User: The target is a DUF3969 family protein from Acinetobacter: MKLETLNKNAEFYIASLALGVLEGMQQGVISPEAGIWSLARPSFSNEVLKSTIISDDLKYVIACFDEIDALSSFDGGEVRQQQMINELKEKCLRCLKVIDYKNIDMKMTSSINDE

The starting minibinder is: LSAELRAAFREAWLLVEEAYDSPDPERRKELFEQVVAKLKEILREERRKKGRVSEEVVAFAIAYGVRAYNFKQGEPGRPPSPEDVAEVVRLLRR

Folding the sequences together gives this model.
Amino acid sequence: MKLETLNKNAEFYIASLALGVLEGMQQGVISPEAGIWSLARPSFSNEVLKSTIISDDLKYVIACFDEIDALSSFDGGEVRQQQMINELKEKCLRCLKVIDYKNIDMKMTSSINDE
Amino acid sequence: LSAELRAAFREAWLLVEEAYDSPDPERRKELFEQVVAKLKEILREERRKKGRVSEEVVAFAIAYGVRAYNFKQGEPGRPPSPEDVAEVVRLLRR
């Protein structure tokens, strides 16, 4: 599957996708490993971090995404993991709140059945 | 984590991603060994600078080591078992 959208929509779609993955991990329906590999791969996150159009808050969310699972290996780590998920979700919501929705073209192109 | 430690762990993370993408079992084994070596360097340097290694830094090293170990085993994305964690801890202490 390939999903394409305009660069000006990147903040909306990345923040929305991150929020959904974070919620899925928090609810126990997405494993932490699967959630991390969805958005935390350096090949993706490095492009987000280099971007001039992505907010600092969203860059922080993406930069921290692979750290979510790292704390689960010691006592109290699950509490810290949930606190990190809550912090990152809150940042995603702030990113979405400040978007000027009057100027977003919500069009997304996909080719699901071709791959 | 400090900015320095995050940068060091990101280098290990790049090796883990390369192992994830590698179809060749021998290459994955080589990359796992490189990840372990990098993690041991991080732990050694932290001990040298601060006299000890915090539980948080150890937890991060174990996390990256387990990710790379699972790729060496050919089972990416599965939850780590207690045996996987124990093996990684043994390798990092060596």

The structures and binding effects here are predictions, so experiments might show something different.

What is your verdict on mutating binder leucine 1 to methionine and tryptophan 13 to phenylalanine: a help, a hindrance, or neither?

Model: A predicted help, and this becomes the baseline. The starting binder cannot be placed reliably on the target, but this one can. Its Met1 rests against target Glu67, while Phe13, in helix 1, nestles among target Ile36, Trp37, Ala40, Arg41, Pro42 and Asp66. The smaller ring may fit this partly hydrophobic patch better, though either mutation could be responsible.

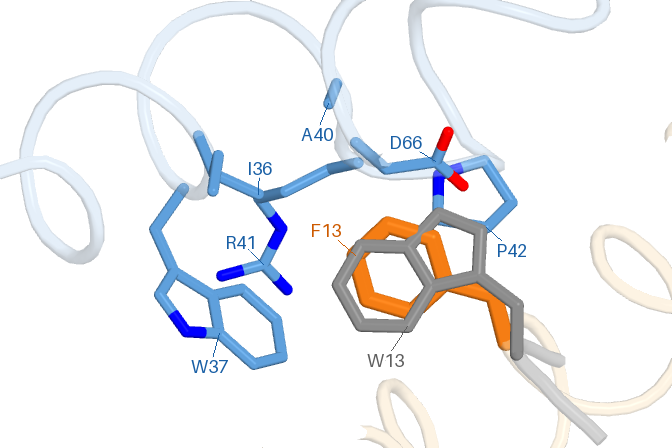
Tryptophan 13 to phenylalanine, old side chain gray and new orange, with target Ile36, Trp37, Ala40, Arg41, Pro42 and Asp66 in blue. Here and below, any dashes link polar atoms that lie close in one sampled model; some don't hold up in repeat predictions, and the text doesn't count them.

User: Would you expect leucine 14 to alanine with glutamate 55 to proline to destabilise the complex?

Model: No, predicted stability stays about the same, so the baseline stands. Binder Ala14 still meets target Pro42. Position 55, in helix 3, lets go of target Phe74, perhaps offset by binder Arg10 reaching target Pro42 and Asn46.

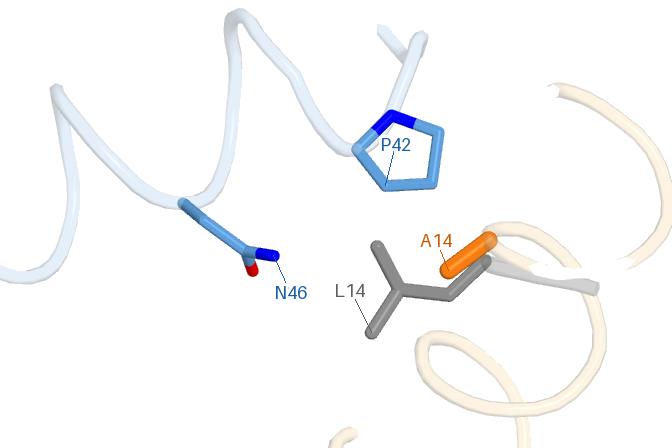
Leucine 14 to alanine, with target Pro42 and Asn46.

User: Is the variant with arginine 6 to asparagine and arginine 10 to proline predicted to bind more strongly?

Model: No, predicted binding is far weaker, with no reliable placement. In the baseline, Arg6 forms a salt bridge with target Glu67, and Arg10 lies against target Leu49. Both positive charges disappear, and proline may distort helix 1.

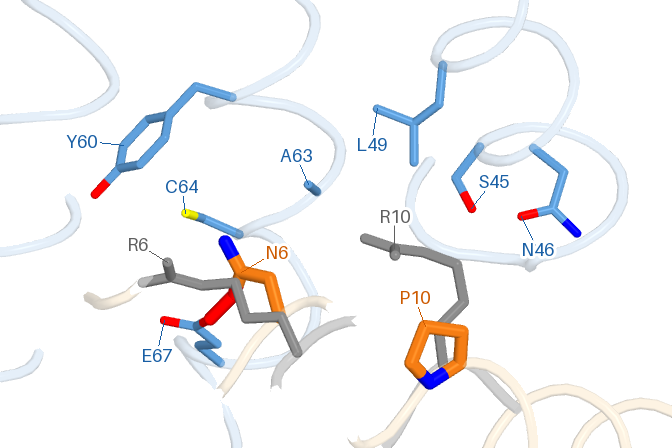
Arginine 6 to asparagine and arginine 10 to proline, with target Leu49 and Glu67.

User: Do arginine 10 to lysine and glutamate 17 to glutamine help or hinder?

Model: They hinder predicted binding and leave the docking uncertain. Binder Glu17, in helix 1, normally pairs with target Arg41 and hydrogen-bonds to the side chain and backbone of target Ser43. Neutral glutamine cannot keep the salt bridge, although the lysine may also contribute.

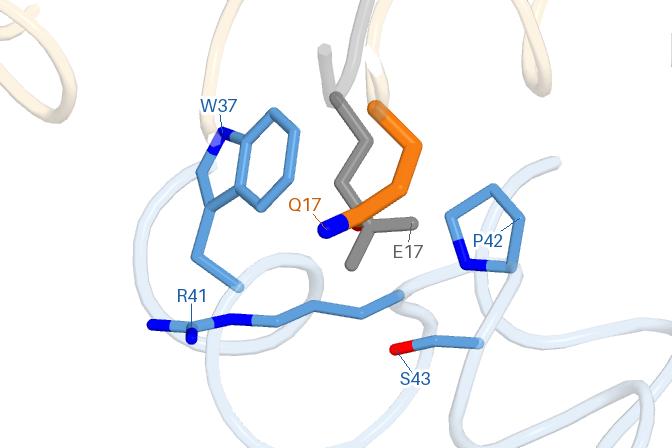
Glutamate 17 to glutamine, with target Arg41 and Ser43.

User: Would phenylalanine 13 to arginine with glutamate 17 to aspartate destabilise the complex?

Model: Yes, the modelled complex is destabilised and has no clear arrangement. Arginine brings charge to a largely nonpolar patch, while the shorter aspartate may fall short of target Arg41 and Ser43.

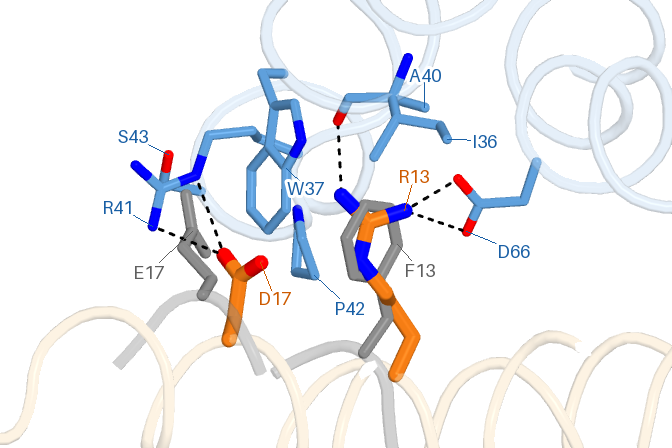
Phenylalanine 13 to arginine and glutamate 17 to aspartate, with target Trp37, Arg41 and Ser43.

User: Does phenylalanine 13 to methionine with glutamate 17 to proline strengthen predicted binding?

Model: No, it is predicted to weaken, and the binder's position becomes uncertain. The ring beside target Trp37 and the charge facing target Arg41 both go, and proline may kink the helix.

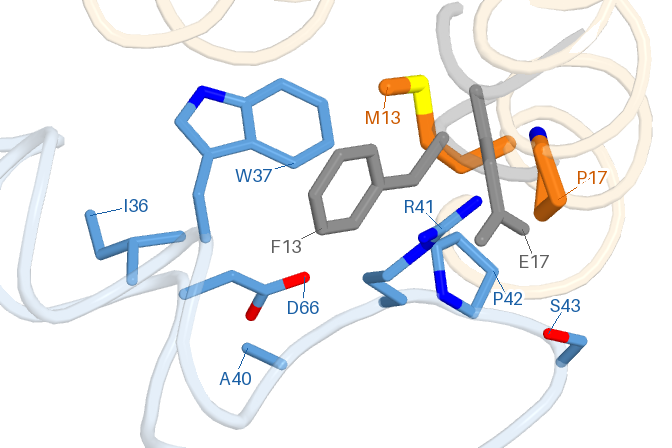
Phenylalanine 13 to methionine and glutamate 17 to proline, with target Trp37, Arg41 and Pro42.

User: What is your verdict on tyrosine 20 to histidine, alanine 63 to serine and asparagine 70 to leucine?

Model: A predicted hindrance, with no dependable docking. In the baseline, Tyr20 leans on target Trp37 and Arg41, Ala63 meets target Ala70, and binder Asn70 has no lasting target partner. These contacts do not reveal which mutation hurts.

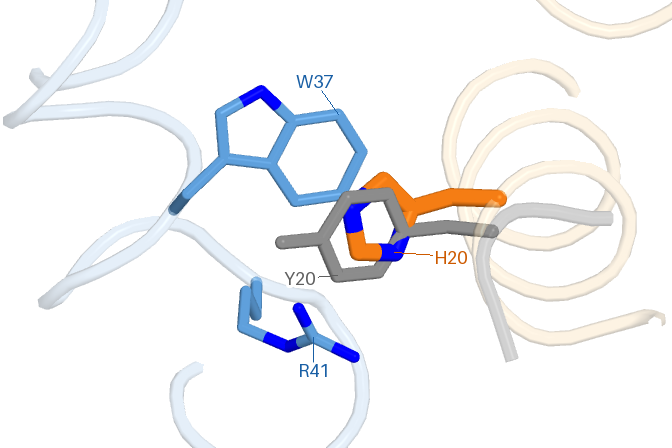
Tyrosine 20 to histidine, with target Trp37 and Arg41.

User: Would you expect phenylalanine 60 to leucine with tyrosine 64 to histidine to destabilise the complex?

Model: No, it is predicted to be greatly stabilised, and both mutations join the baseline. In helix 3, Leu60 keeps the contacts with target Asp66, Glu67 and Ala70. His64 retains a hydrogen bond to Asp66 and now also packs against it. Binder Ala59 gains contact with target Ala70, and binder Arg10 hydrogen-bonds to target Asn46. Together, the smaller side chains may let the helix settle closer.

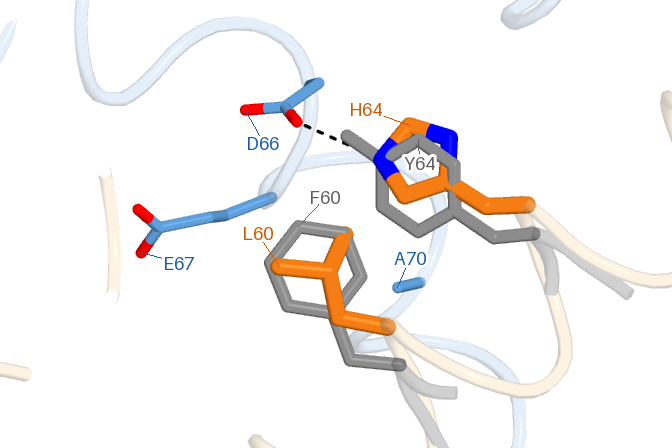
Phenylalanine 60 to leucine and tyrosine 64 to histidine, with target Asp66, Glu67 and Ala70.

User: Is stronger binding predicted for methionine 1 to lysine, phenylalanine 13 to tyrosine and tyrosine 20 to leucine?

Model: No, much weaker binding is predicted. Lys1 adds a salt bridge to target Glu67, but positions 13 and 20 both lose target Arg41, and binder Glu17 loses target Trp37. Looser packing along helix 1 may outweigh the new charge pair.

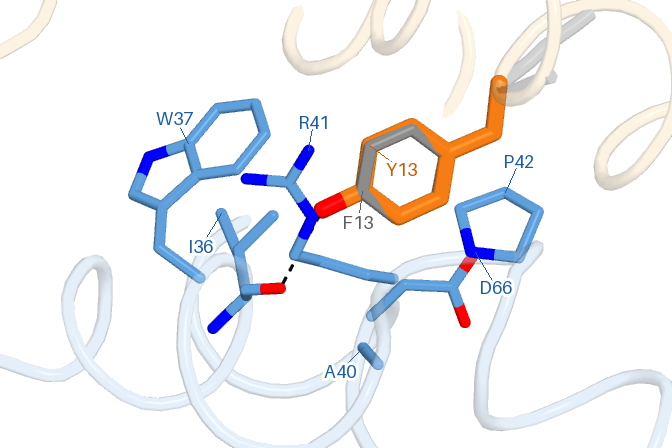
Phenylalanine 13 to tyrosine, with target Trp37 and Arg41.

User: Is phenylalanine 13 to methionine alone a help or a hindrance?

Model: A large predicted hindrance. Methionine misses target Ile36 and Arg41. Elsewhere, binder Tyr20, Glu55 and Leu60 lose some packing, although Glu55 gains a salt bridge to target Arg80. This trial isolates position 13 and suggests that a flexible hydrophobic chain cannot replace the flat ring.

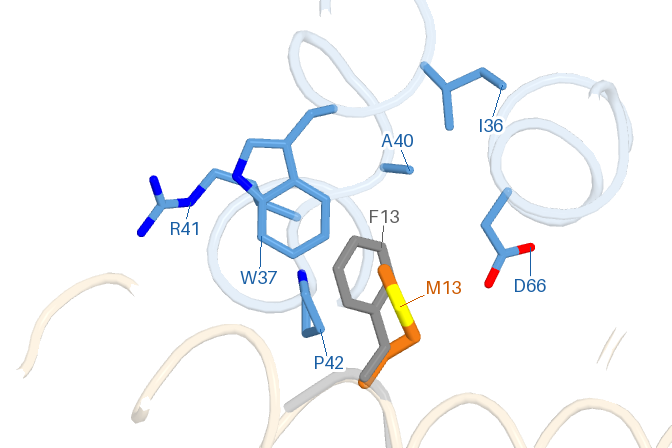
Phenylalanine 13 to methionine, with target Ile36, Trp37 and Arg41.

User: Would phenylalanine 13 to tyrosine with tyrosine 20 to tryptophan destabilise the complex?

Model: Yes, computed stability falls. Tyr13 loses target Ile36 and Arg41, while Trp20 keeps only target Trp37. The added hydroxyl at 13 may suit the patch poorly, but the bulkier tryptophan could also matter.

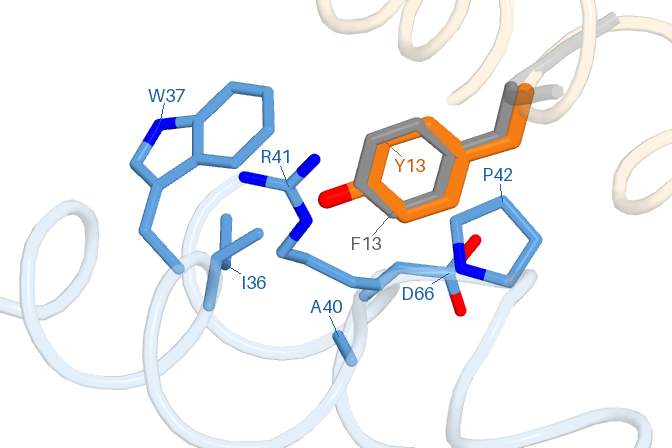
Phenylalanine 13 to tyrosine, with target Ile36 and Arg41.

User: Do arginine 10 to glutamine, valine 16 to tryptophan and arginine 67 to tyrosine strengthen predicted binding?

Model: No, it comes out far weaker, with no trustworthy modelled arrangement. Tyrosine cannot reproduce binder Arg67's salt bridges to target Glu33 and Asp69. Tryptophan may crowd target Trp37, where valine fits, and glutamine may not reach target Asn46 and Leu49.

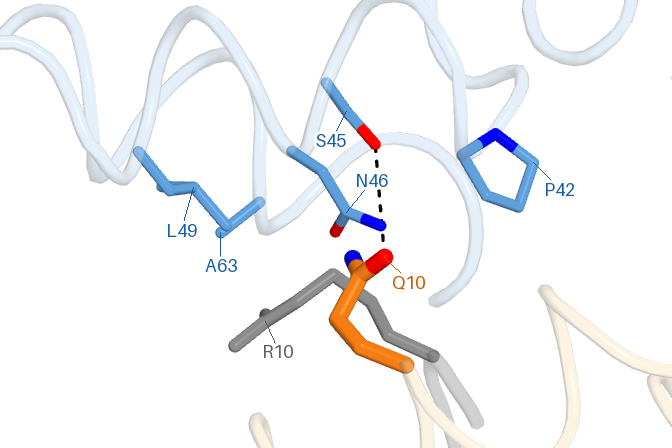
Arginine 10 to glutamine, with target Asn46 and Leu49.

User: What is your verdict on methionine 1 to glutamate, glutamate 55 to glutamine and alanine 63 to leucine?

Model: A major hindrance to predicted binding. Glu1 leaves target Glu67, plausibly through charge repulsion, while Gln55 keeps target Phe74. Leu63 presses on target Asp69 and Ala70, yet binder His64 loses its packing and Arg10 its hydrogen bond. The extra bulk may wedge the partners apart.

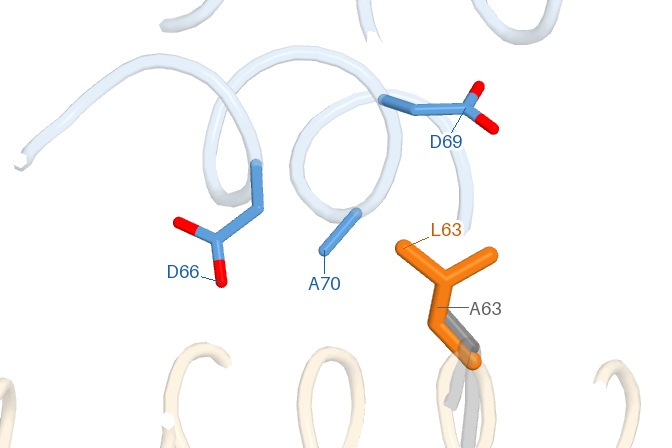
Alanine 63 to leucine, with target Asp66, Asp69 and Ala70.

User: Would you expect lysine 72 to alanine to destabilise the complex?

Model: No, it is predicted to be stabilised, so Ala72 enters the baseline. Neither side chain touches the target consistently, so contacts do not explain the gain. Alanine might favour the folding of helix 3.

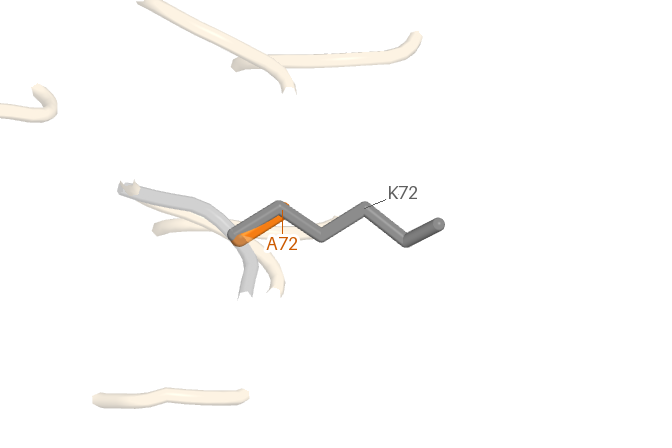
Lysine 72 to alanine, with no target residue near enough to draw.

User: Is tyrosine 20 to histidine with arginine 94 to glutamine predicted to bind more strongly?

Model: No, predicted binding is comparable, and the baseline stays. His20 keeps target Trp37 but loses Arg41, suggesting that this particular contact is dispensable. Position 94, at the binder's tail, stays out of the interface.

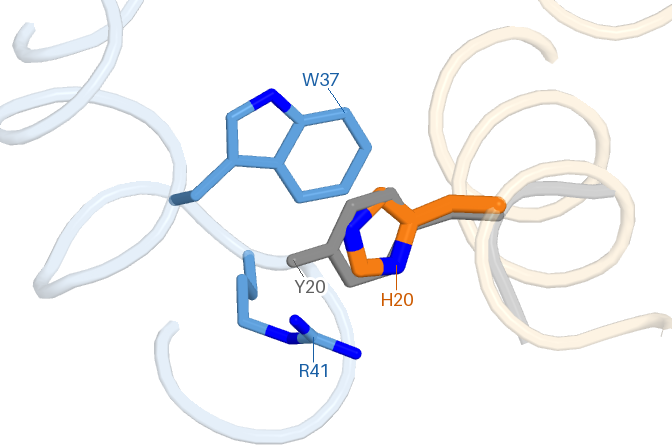
Tyrosine 20 to histidine, with target Trp37 and Arg41.

User: Does arginine 10 to proline alone help or hinder?

Model: It greatly hinders predicted binding, leaving no convincing placement. Proline cannot supply arginine's hydrogen bond to target Asn46 or its reach to target Leu49. Lacking a backbone amide hydrogen, it probably also disrupts helix 1.

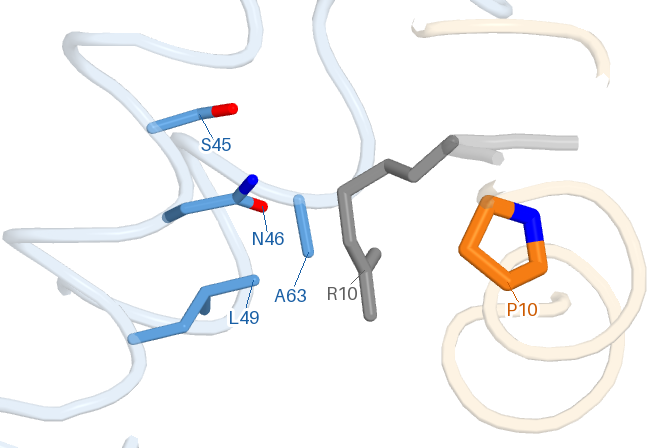
Arginine 10 to proline, with target Asn46 and Leu49.

User: Would arginine 67 to histidine destabilise the complex?

Model: Yes, predicted stability drops sharply. From helix 3, arginine bridges target Glu33 and Asp69 and rests on target Ile36. Histidine only grazes them, probably because it is shorter and mostly uncharged.

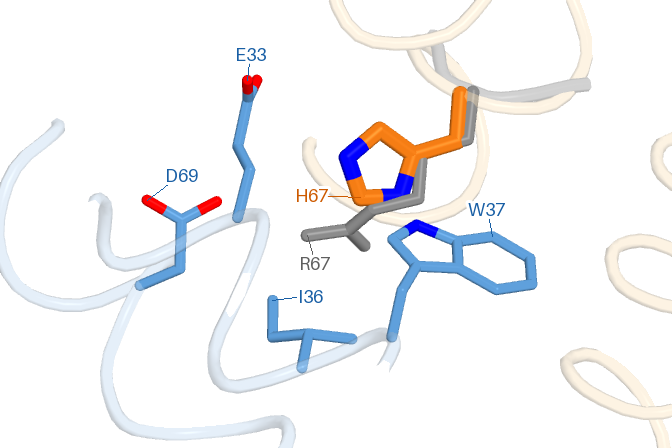
Arginine 67 to histidine, with target Glu33, Ile36 and Asp69.

User: Is stronger binding predicted for leucine 14 to alanine, tyrosine 20 to histidine and alanine 63 to serine?

Model: Yes, predicted binding is stronger, and all three are kept. Ala14 still meets target Pro42, His20 keeps target Trp37 without Arg41, and Ser63 just brushes target Ala70. Binder Arg6 newly touches target Cys64. These small shifts do not clearly explain the gain, and no single mutation can take credit.

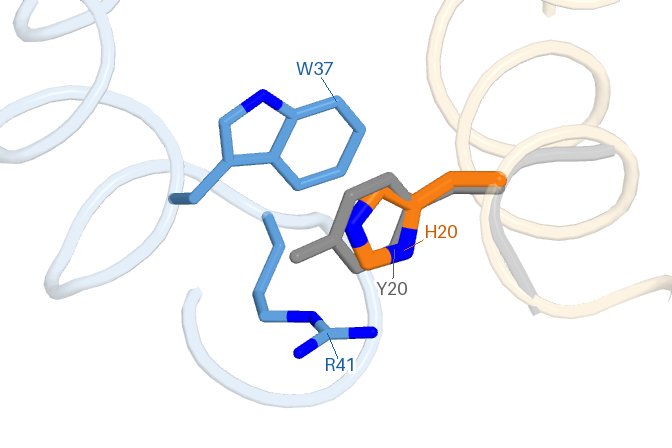
Tyrosine 20 to histidine, with target Trp37 and Arg41.

User: Which design is best overall, and what does this target want?

Model: The best design, predicted to bind far better than the start and with a confidently modelled interface, is: MSAELRAAFREAFALVEEAHDSPDPERRKELFEQVVAKLKEILREERRKKGRVSEEVVALAISHGVRAYNFAQGEPGRPPSPEDVAEVVRLLRR

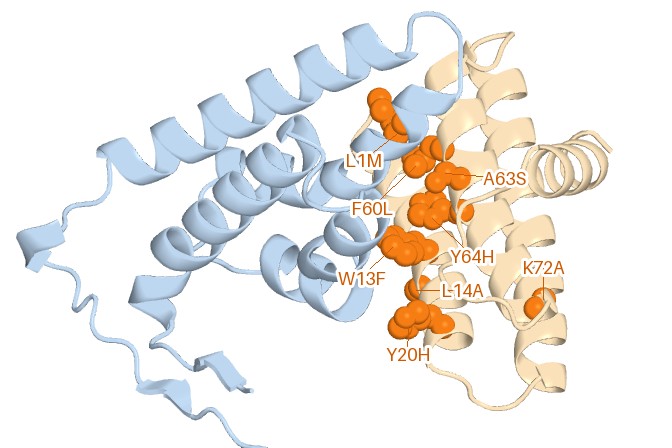
The final complex, target pale blue and binder pale orange, with side chains changed from the start as orange spheres.

It carries forward Met1, Phe13, Ala14, His20, Leu60, Ser63, His64 and Ala72.

On binder helix 1, the predictions favour phenylalanine at 13 against the target patch around Ile36, Trp37 and Pro42. They also support glutamate at 17 for target Arg41 and Ser43, and arginines at 6 and 10 for target Glu67 and Asn46, though mostly through combined mutations. Position 20 accepts tyrosine or histidine beside target Trp37.

On helix 3, they favour Leu60 and His64 together around target Asp66, a small residue at 63, and a long, positive arginine at 67 between target Glu33 and Asp69. They argue against proline within helix 1, replacing Phe13 or Arg67, and, less certainly, shortening or neutralising Glu17.